Designing a nanobody against the toxin RelE

This site on RelE, an addiction module toxin from Bacteroidota, posed a problem of mixed chemistry. Strand backbone offered hydrogen bonds, while neighbouring helices set hydrophobic side chains among lysines and a glutamate. A binder had to cover greasy surface without leaving polar groups unpaired.

Target sequence: MSYNVFVVPQFKKELKKLAKKYPSIKDDFTAFIKTIELNPKQGISLGNNCYKVRIAIQSKGKGKRGGARIITHFLVDKATVFLLSIYDKSSKNNLSKQELIELLKDIPD

Starting nanobody: QVQLVESGGGLVQAGGSLRLSCAASGSSISDYTMGWYRQAPGKQREVVATSTTDGSTNYADSVKGRFTISRDNDKNTVDLQMNNLKPEDTADYYCRAYFTVDDMIINSYWGQGTQVTVSS

Computed backbone of the complex, before any changes:
Amino acid sequence: MSYNVFVVPQFKKELKKLAKKYPSIKDDFTAFIKTIELNPKQGISLGNNCYKVRIAIQSKGKGKRGGARIITHFLVDKATVFLLSIYDKSSKNNLSKQELIELLKDIPD
Amino acid sequence: QVQLVESGGGLVQAGGSLRLSCAASGSSISDYTMGWYRQAPGKQREVVATSTTDGSTNYADSVKGRFTISRDNDKNTVDLQMNNLKPEDTADYYCRAYFTVDDMIINSYWGQGTQVTVSS
Repeated sequence: MSYNVFVVPQFKKELKKLAKKYPSIKDDFTAFIKTIELNPKQGISLGNNCYKVRIAIQSKGKGKRGGARIITHFLVDKATVFLLSIYDKSSKNNLSKQELIELLKDIPD
Repeated sequence: QVQLVESGGGLVQAGGSLRLSCAASGSSISDYTMGWYRQAPGKQREVVATSTTDGSTNYADSVKGRFTISRDNDKNTVDLQMNNLKPEDTADYYCRAYFTVDDMIINSYWGQGTQVTVSS
């Protein structure tokens, strides 16, 4: 079974910013979509059905540990994983609880 | 949000035809790339045919000349006409809608699937 994927507006903005910086981002994100559609709970749990997933940025050459982070939220009753935020590890280390709460507000009713 | 429901699957003899239909609700398909995918037992899901918003269609080599994808934006449906069916076409068939920005998939929605069995 493949799960639906919904990208919130903040994620779109962040993804476009990374795509300008790293030429491989389109391919890296496409690969990620294939995995998250099959496994919506992948990554490290952040609570509130949110997860942090590490992905490699191939043009950056640092593997998953040095790549990007994707913050997700899984709603089982909609069979949908929401992509809330994507950021480069070099620009941010950890997401605060306050930031997570703000991201959850972007999920459509 | 887009909900997709497939229909038209069933049992058919080799050489026969089936028409699959995917009914969409919640949003218009006119803004989405629509696709038919299939998954045979023990195999990975593969793309069969796609219809892009600009009217272009693409087909897997294994179905070219036998399958035709068509969309009807007024009925909000996308169909797959399958002719000259072969036992290797046996699979669960899935409808997909996805939206792209700058060649990146932004939203992706799947149907529940319809089973096609082709007997020899």

All structures and binding effects here are model predictions, and experiments might disagree. Numbering runs sequentially along each chain and follows no antibody scheme.

The starting nanobody engaged the target mainly through its CDR3 loop, where every change below lay. Its framework also contributed: Arg45 hydrogen-bonded to target Ser2, and Trp110 to target Asn4 and Glu37. Each mutant was built on, and compared with, the best design so far, called the incumbent.

1. M104F was a poorer predicted binder. The nanobody's Met104 had rested against target Leu15 and Lys26, but the mutant could not be placed reliably. A rigid ring may have been harder to accommodate than flexible methionine in this version of the loop. The starting design remained the incumbent.

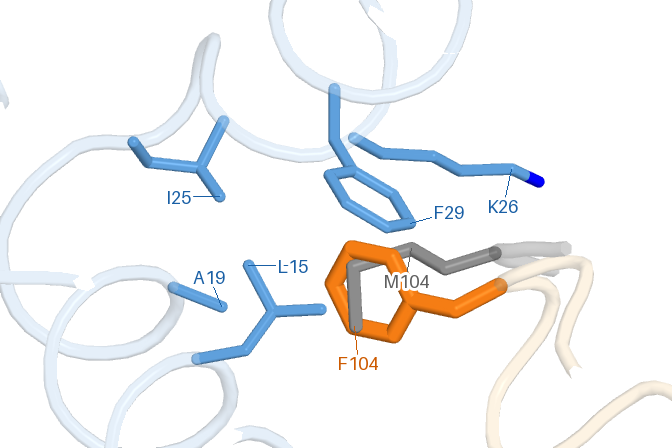
M104F is shown near target Leu15, Ala19, Ile25, Lys26 and Phe29, with the old side chain gray, the new one orange and target residues blue. Dashes in these pictures mark polar contacts in a single prediction; the text follows the consensus of the predictions, so the two can differ.

2. I105V + N107L was predicted to bind more weakly and was dropped. Ile105 had only grazed target Phe29 and Ile33, while Asn107 had lain against target Phe6 and hydrogen-bonded to the Val7 backbone. Leucine's side chain cannot form such a bond, but without a dependable mutant structure the cause stayed uncertain.

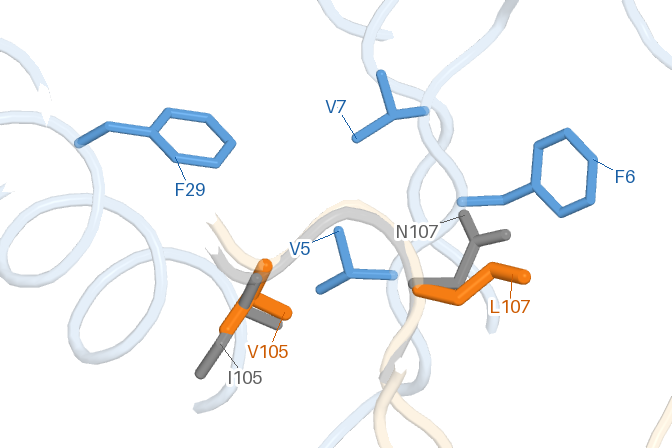
I105V + N107L is shown with target Val5, Phe6, Val7 and Phe29.

3. With D102Q + I105M, computed binding went down. Asp102 had made a backbone hydrogen bond to target Lys26, and Ile105 had been at the margin of the interface. The mutant's placement was too uncertain to show what either longer side chain did, and neither was kept.

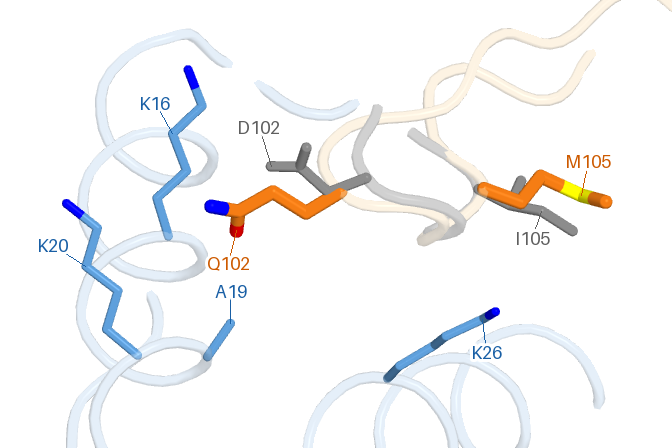
D102Q + I105M is shown with target Lys16, Ala19, Lys20 and Lys26.

4. M104F + I106Y increased predicted affinity and became the incumbent. Phe104 kept methionine's contacts with target Leu15 and Lys26 and added Ala19 and Ile25. Tyr106 kept isoleucine's contacts with target Val7 and Lys12 and reached Leu15 and Phe29, while the nanobody's Asp103 now met target Lys26. The rings plausibly covered the hydrophobic helical surface more fully. Since M104F alone had lost ground, its value seemed to depend on its neighbour.

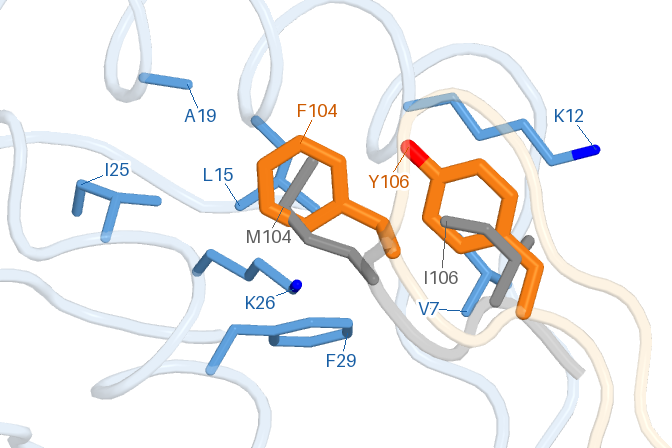
M104F + I106Y is shown with target Val7, Lys12, Leu15, Ala19, Ile25, Lys26 and Phe29.

5. D103K lowered predicted affinity, so Asp103 stayed. Either side chain lay against target Lys26, but the change put a positive charge beside another, which was probably unfavorable. The nanobody's Tyr106 also lost touch with target Phe29.

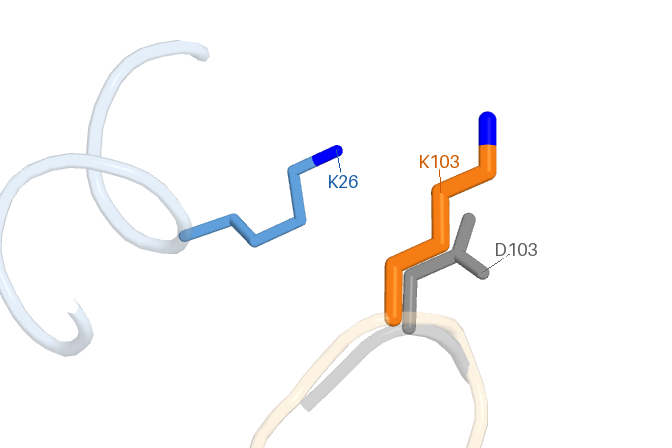
D103K is shown beside target Lys26.

6. Y98R + F99L was a far better predicted binder, and both changes were carried forward. Neither position touched the target consistently, before or after. Elsewhere, the nanobody's Val101, Asp102 and Ile105 gained contacts with target Lys12, Lys16 and Val7, respectively, while Asp103 left Lys26, Phe104 left Ile25 and Tyr106 left Val7. The loop may have settled differently, but these exchanges did not explain so large a gain.

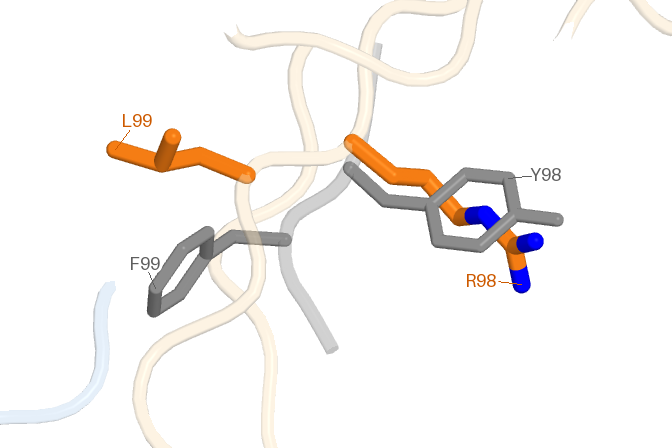
Y98R + F99L is shown with no target residue close enough to draw.

7. Computed binding fell sharply with S108M + Y109P, which was discarded. Ser108 had paired backbone to backbone with target Val5 and hydrogen-bonded to Glu37, and Tyr109 had leaned on target Asn4. No trustworthy arrangement emerged for the mutant. Methionine lacks serine's hydroxyl and proline restricts the backbone, so either could have disturbed this strand pairing.

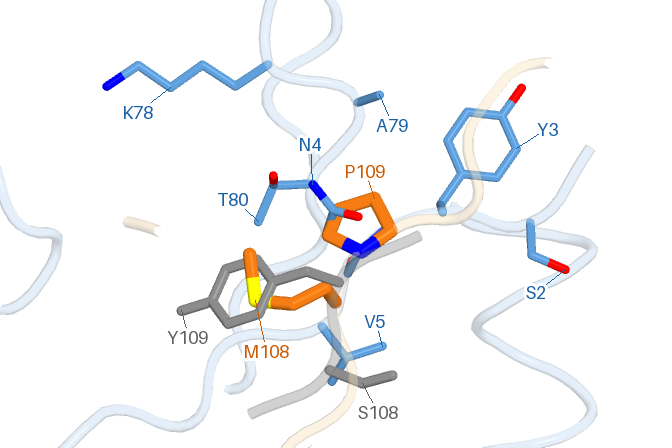
S108M + Y109P is laid onto the earlier design's pose, near target Ser2, Tyr3, Asn4 and Val5.

8. L99D + F104M was predicted to bind much more weakly, leaving the incumbent in place. Position 99 still made no steady contact. Met104 retained target Leu15, Ala19 and Lys26 but exchanged Phe29 for Lys16, and the nanobody's Val101 and Asp102 lost their contacts with target Lys12 and Lys16. Removing the ring, or putting a charge in place of leucine, could have been responsible.

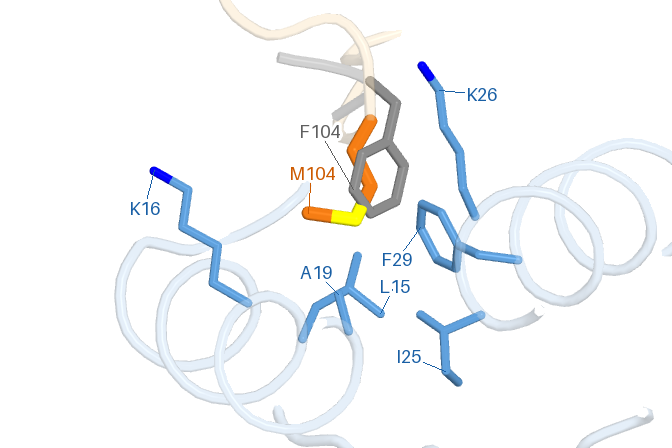
The F104M change is shown with target Leu15, Lys16, Ala19, Ile25, Lys26 and Phe29.

9. N107E was predicted to bind more tightly and became the incumbent. Glutamate stayed against target Phe6 but gave up asparagine's hydrogen bond to the Val7 backbone, and the nanobody's Tyr106 now paired with that backbone. Asp102 regained its bond to target Lys26, and Phe104 its contact with Ile25. The nanobody's Gln1, Val101 and Asp102 left target Phe6, Lys12 and Lys16, respectively. Glu107 formed no salt bridge, so extended strand pairing seemed a likelier explanation than charge.

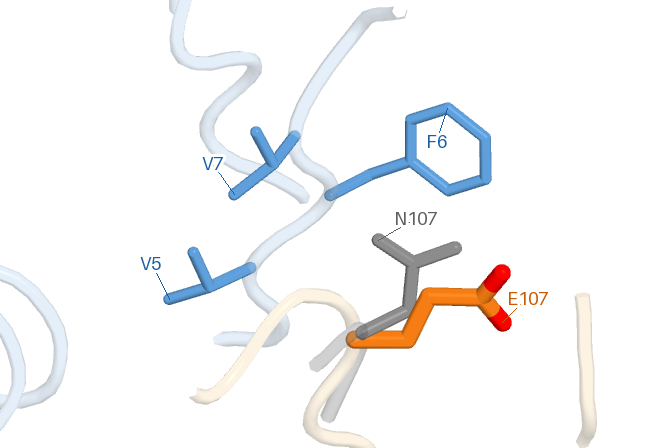
N107E is shown with target Val5, Phe6 and Val7.

10. E107Y + Y109H caused a large drop in predicted affinity and was set aside. Tyr107 still lay against target Phe6, and His109 kept tyrosine's contact with target Asn4 while adding a hydrogen bond to it. The contacts did not account for the loss, a reminder that an extra hydrogen bond need not improve a design.

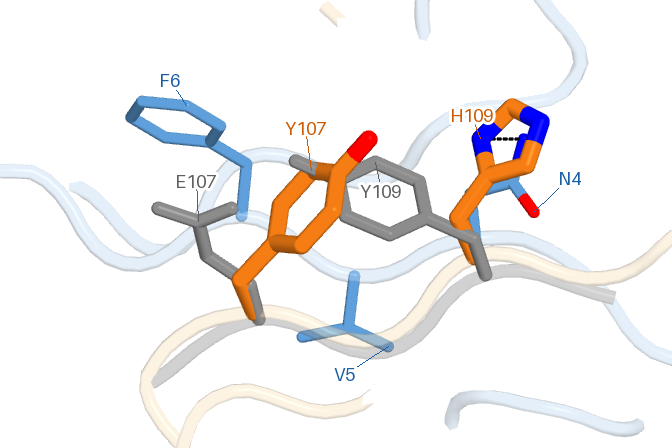
E107Y + Y109H is shown with target Asn4, Val5 and Phe6.

11. Y106F left computed binding essentially unchanged, and Tyr106 was retained. Phenylalanine preserved both the backbone pairing with target Val7 and the packing against Val7 and Lys12. The tyrosine hydroxyl therefore appeared to contribute little.

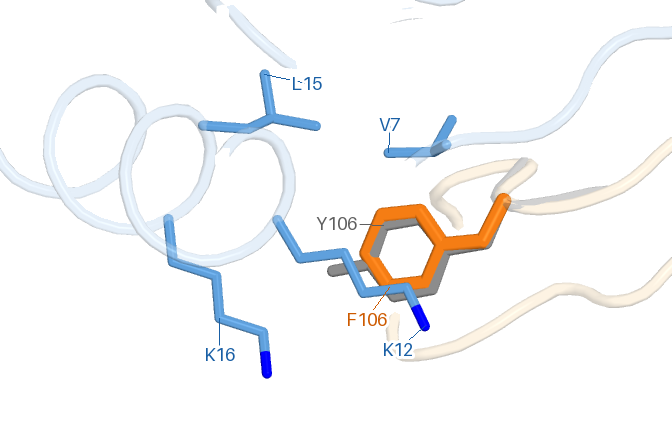
Y106F is shown with target Val7, Lys12, Leu15 and Lys16.

12. D102L + I105L was a poorer predicted binder and was not kept. Leu105 settled against target Ile33, which isoleucine had only brushed. However, Leu102 lost the backbone hydrogen bond to target Lys26, and the nanobody's Trp110 stopped packing against target Glu37. The added hydrophobic contact apparently did not repay those losses.

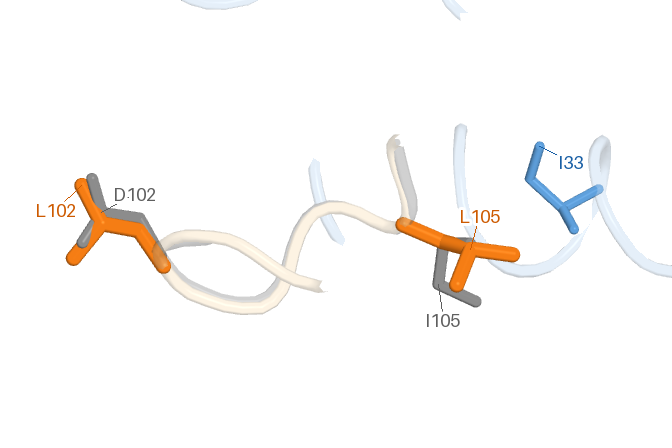
D102L + I105L is shown with target Ile33.

13. Predicted affinity decreased with R96K + Y109R, so the incumbent stood. Lys96 preserved the salt bridge to target Glu37, and Arg109 still touched target Asn4. The nanobody's Gln1 and Ile105 gained contacts with target Phe6 and Ile33. In the framework, though, Arg45 lost its bond to target Ser2, and Trp110 its bond and packing with Glu37. Conserving the charge at 96 was evidently not enough to protect this network.

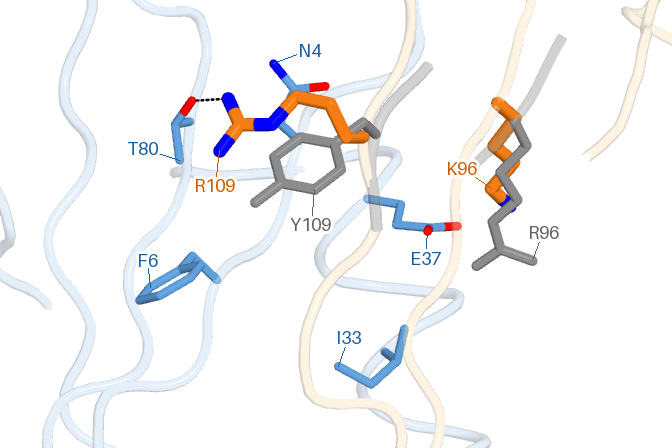
R96K + Y109R is shown with target Asn4, Phe6, Ile33, Glu37 and Thr80.

14. S108D + Y109H was a much poorer predicted binder and was rejected. Asp108 kept the backbone pairing with target Val5 but replaced serine's hydrogen bond to Glu37 with a nearby like charge. Trp110 also lost its hold on that glutamate, and His109 only skimmed target Asn4, Val5 and Phe6. Repulsion was a plausible cause, although Y109H had also been part of the large loss in mutant 10.

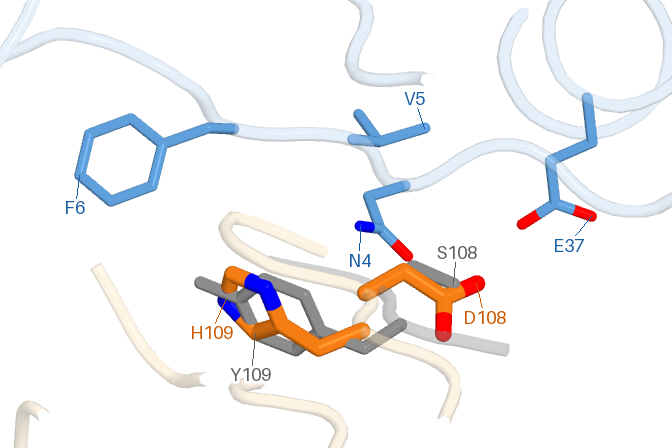
S108D + Y109H is shown with target Asn4, Val5, Phe6 and Glu37.

15. Computed binding went down with R96L + F104V, and neither change was kept. Leu96 could not make the salt bridge to target Glu37, although the nanobody's Arg98 took it over. Val104 retained target Lys26 and Phe29 but lost Leu15, Ala19 and Ile25, suggesting that valine was too short to span the patch.

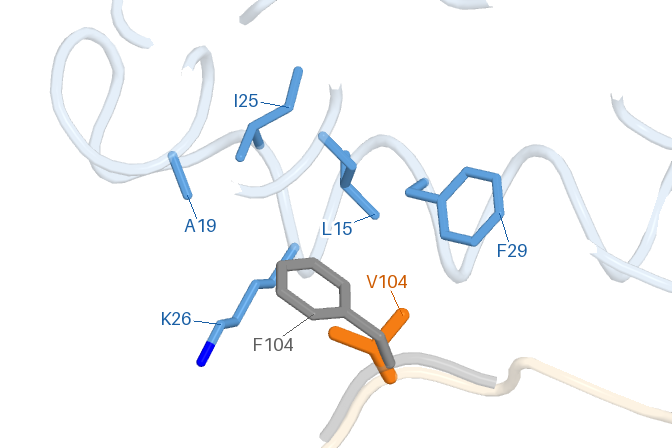
The F104V change is shown with target Leu15, Ala19, Ile25, Lys26 and Phe29.

16. I105F + E107F was predicted to bind far more weakly and was dropped. Ile105 had lightly touched target Val7, Phe29 and Ile33, and Glu107 had rested on target Phe6. The added rings might have crowded the strand pairing, but the mutant's position was too uncertain to tell.

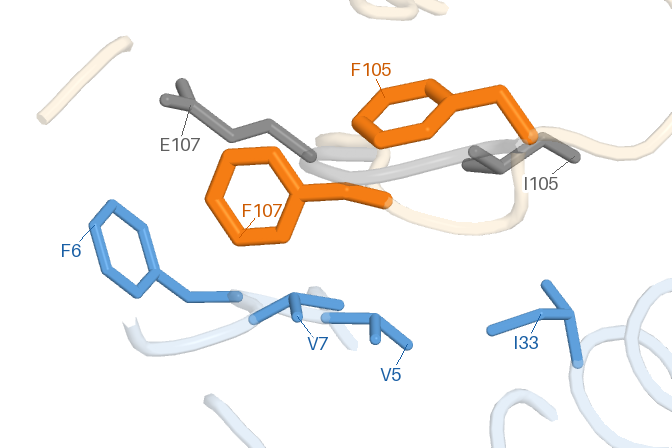
I105F + E107F is laid onto the earlier design's pose, near target Val5, Phe6, Val7 and Ile33.

17. Y106E + S108F lowered predicted affinity greatly and was not adopted. Both positions kept their backbone pairing. Glu106 gained a salt bridge with target Lys12 but lost the packing against Val7. Phe108 pressed against target Asn4, Val5, Ile33 and Glu37, yet that glutamate lost its polar links to the nanobody's Arg96, Ser108 and Trp110. Asp102 also lost its bond to target Lys26. Crowding a carboxylate while removing its partners probably outweighed the new contacts.

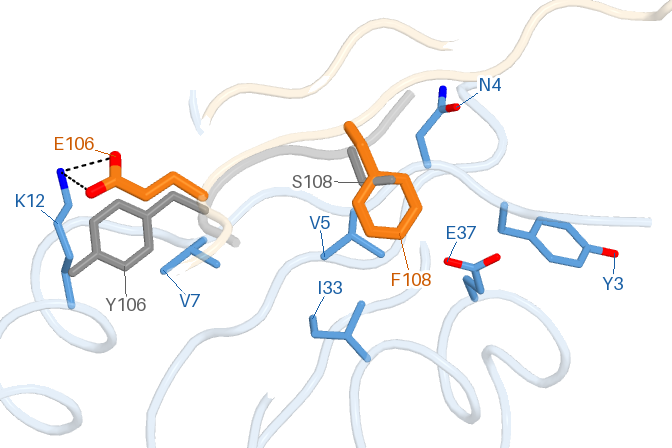
Y106E + S108F is shown with target Asn4, Val5, Val7, Lys12, Ile33 and Glu37.

The best design overall was mutant 9, carrying Y98R + F99L + M104F + I106Y + N107E. It was a far better predicted binder than the starting nanobody, with a confidently modelled interface.

Final nanobody: QVQLVESGGGLVQAGGSLRLSCAASGSSISDYTMGWYRQAPGKQREVVATSTTDGSTNYADSVKGRFTISRDNDKNTVDLQMNNLKPEDTADYYCRARLTVDDFIYESYWGQGTQVTVSS

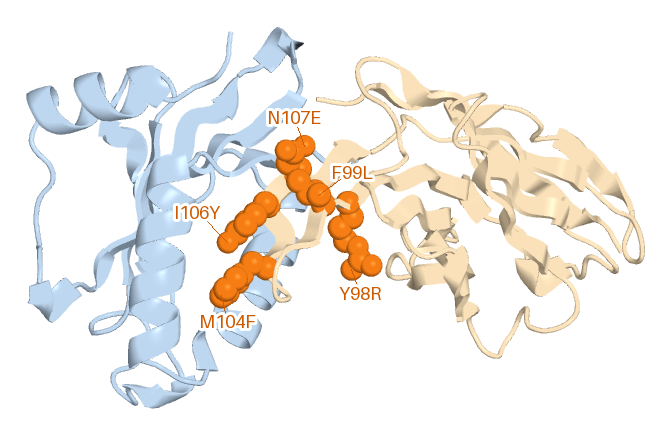
The final complex is shown with the target pale blue, the binder pale orange and the side chains that differ from the start as orange spheres.

For this target, the predictions favored backbone pairing from binder positions 106 and 108 to target Val7 and Val5, with Glu107 and Tyr109 lying against target Phe6 and Asn4. They favored Phe104 across the hydrophobic helical patch, provided it came with an aromatic residue at 106, where tyrosine and phenylalanine served about equally. Target Glu37 was best met by the binder's Arg96, small polar Ser108 and Trp110, and target Lys26 by Asp102 and Asp103. Arg98 and Leu99 were favored as a pair, despite lacking steady target contact.

The predictions disfavored lysine at binder position 103. They also went against designs with bulk or negative charge at 108, rings at 107, smaller side chains at 104, or replacements for Ile105 or Tyr109, though all of those were tested alongside other changes, so their individual costs remained uncertain.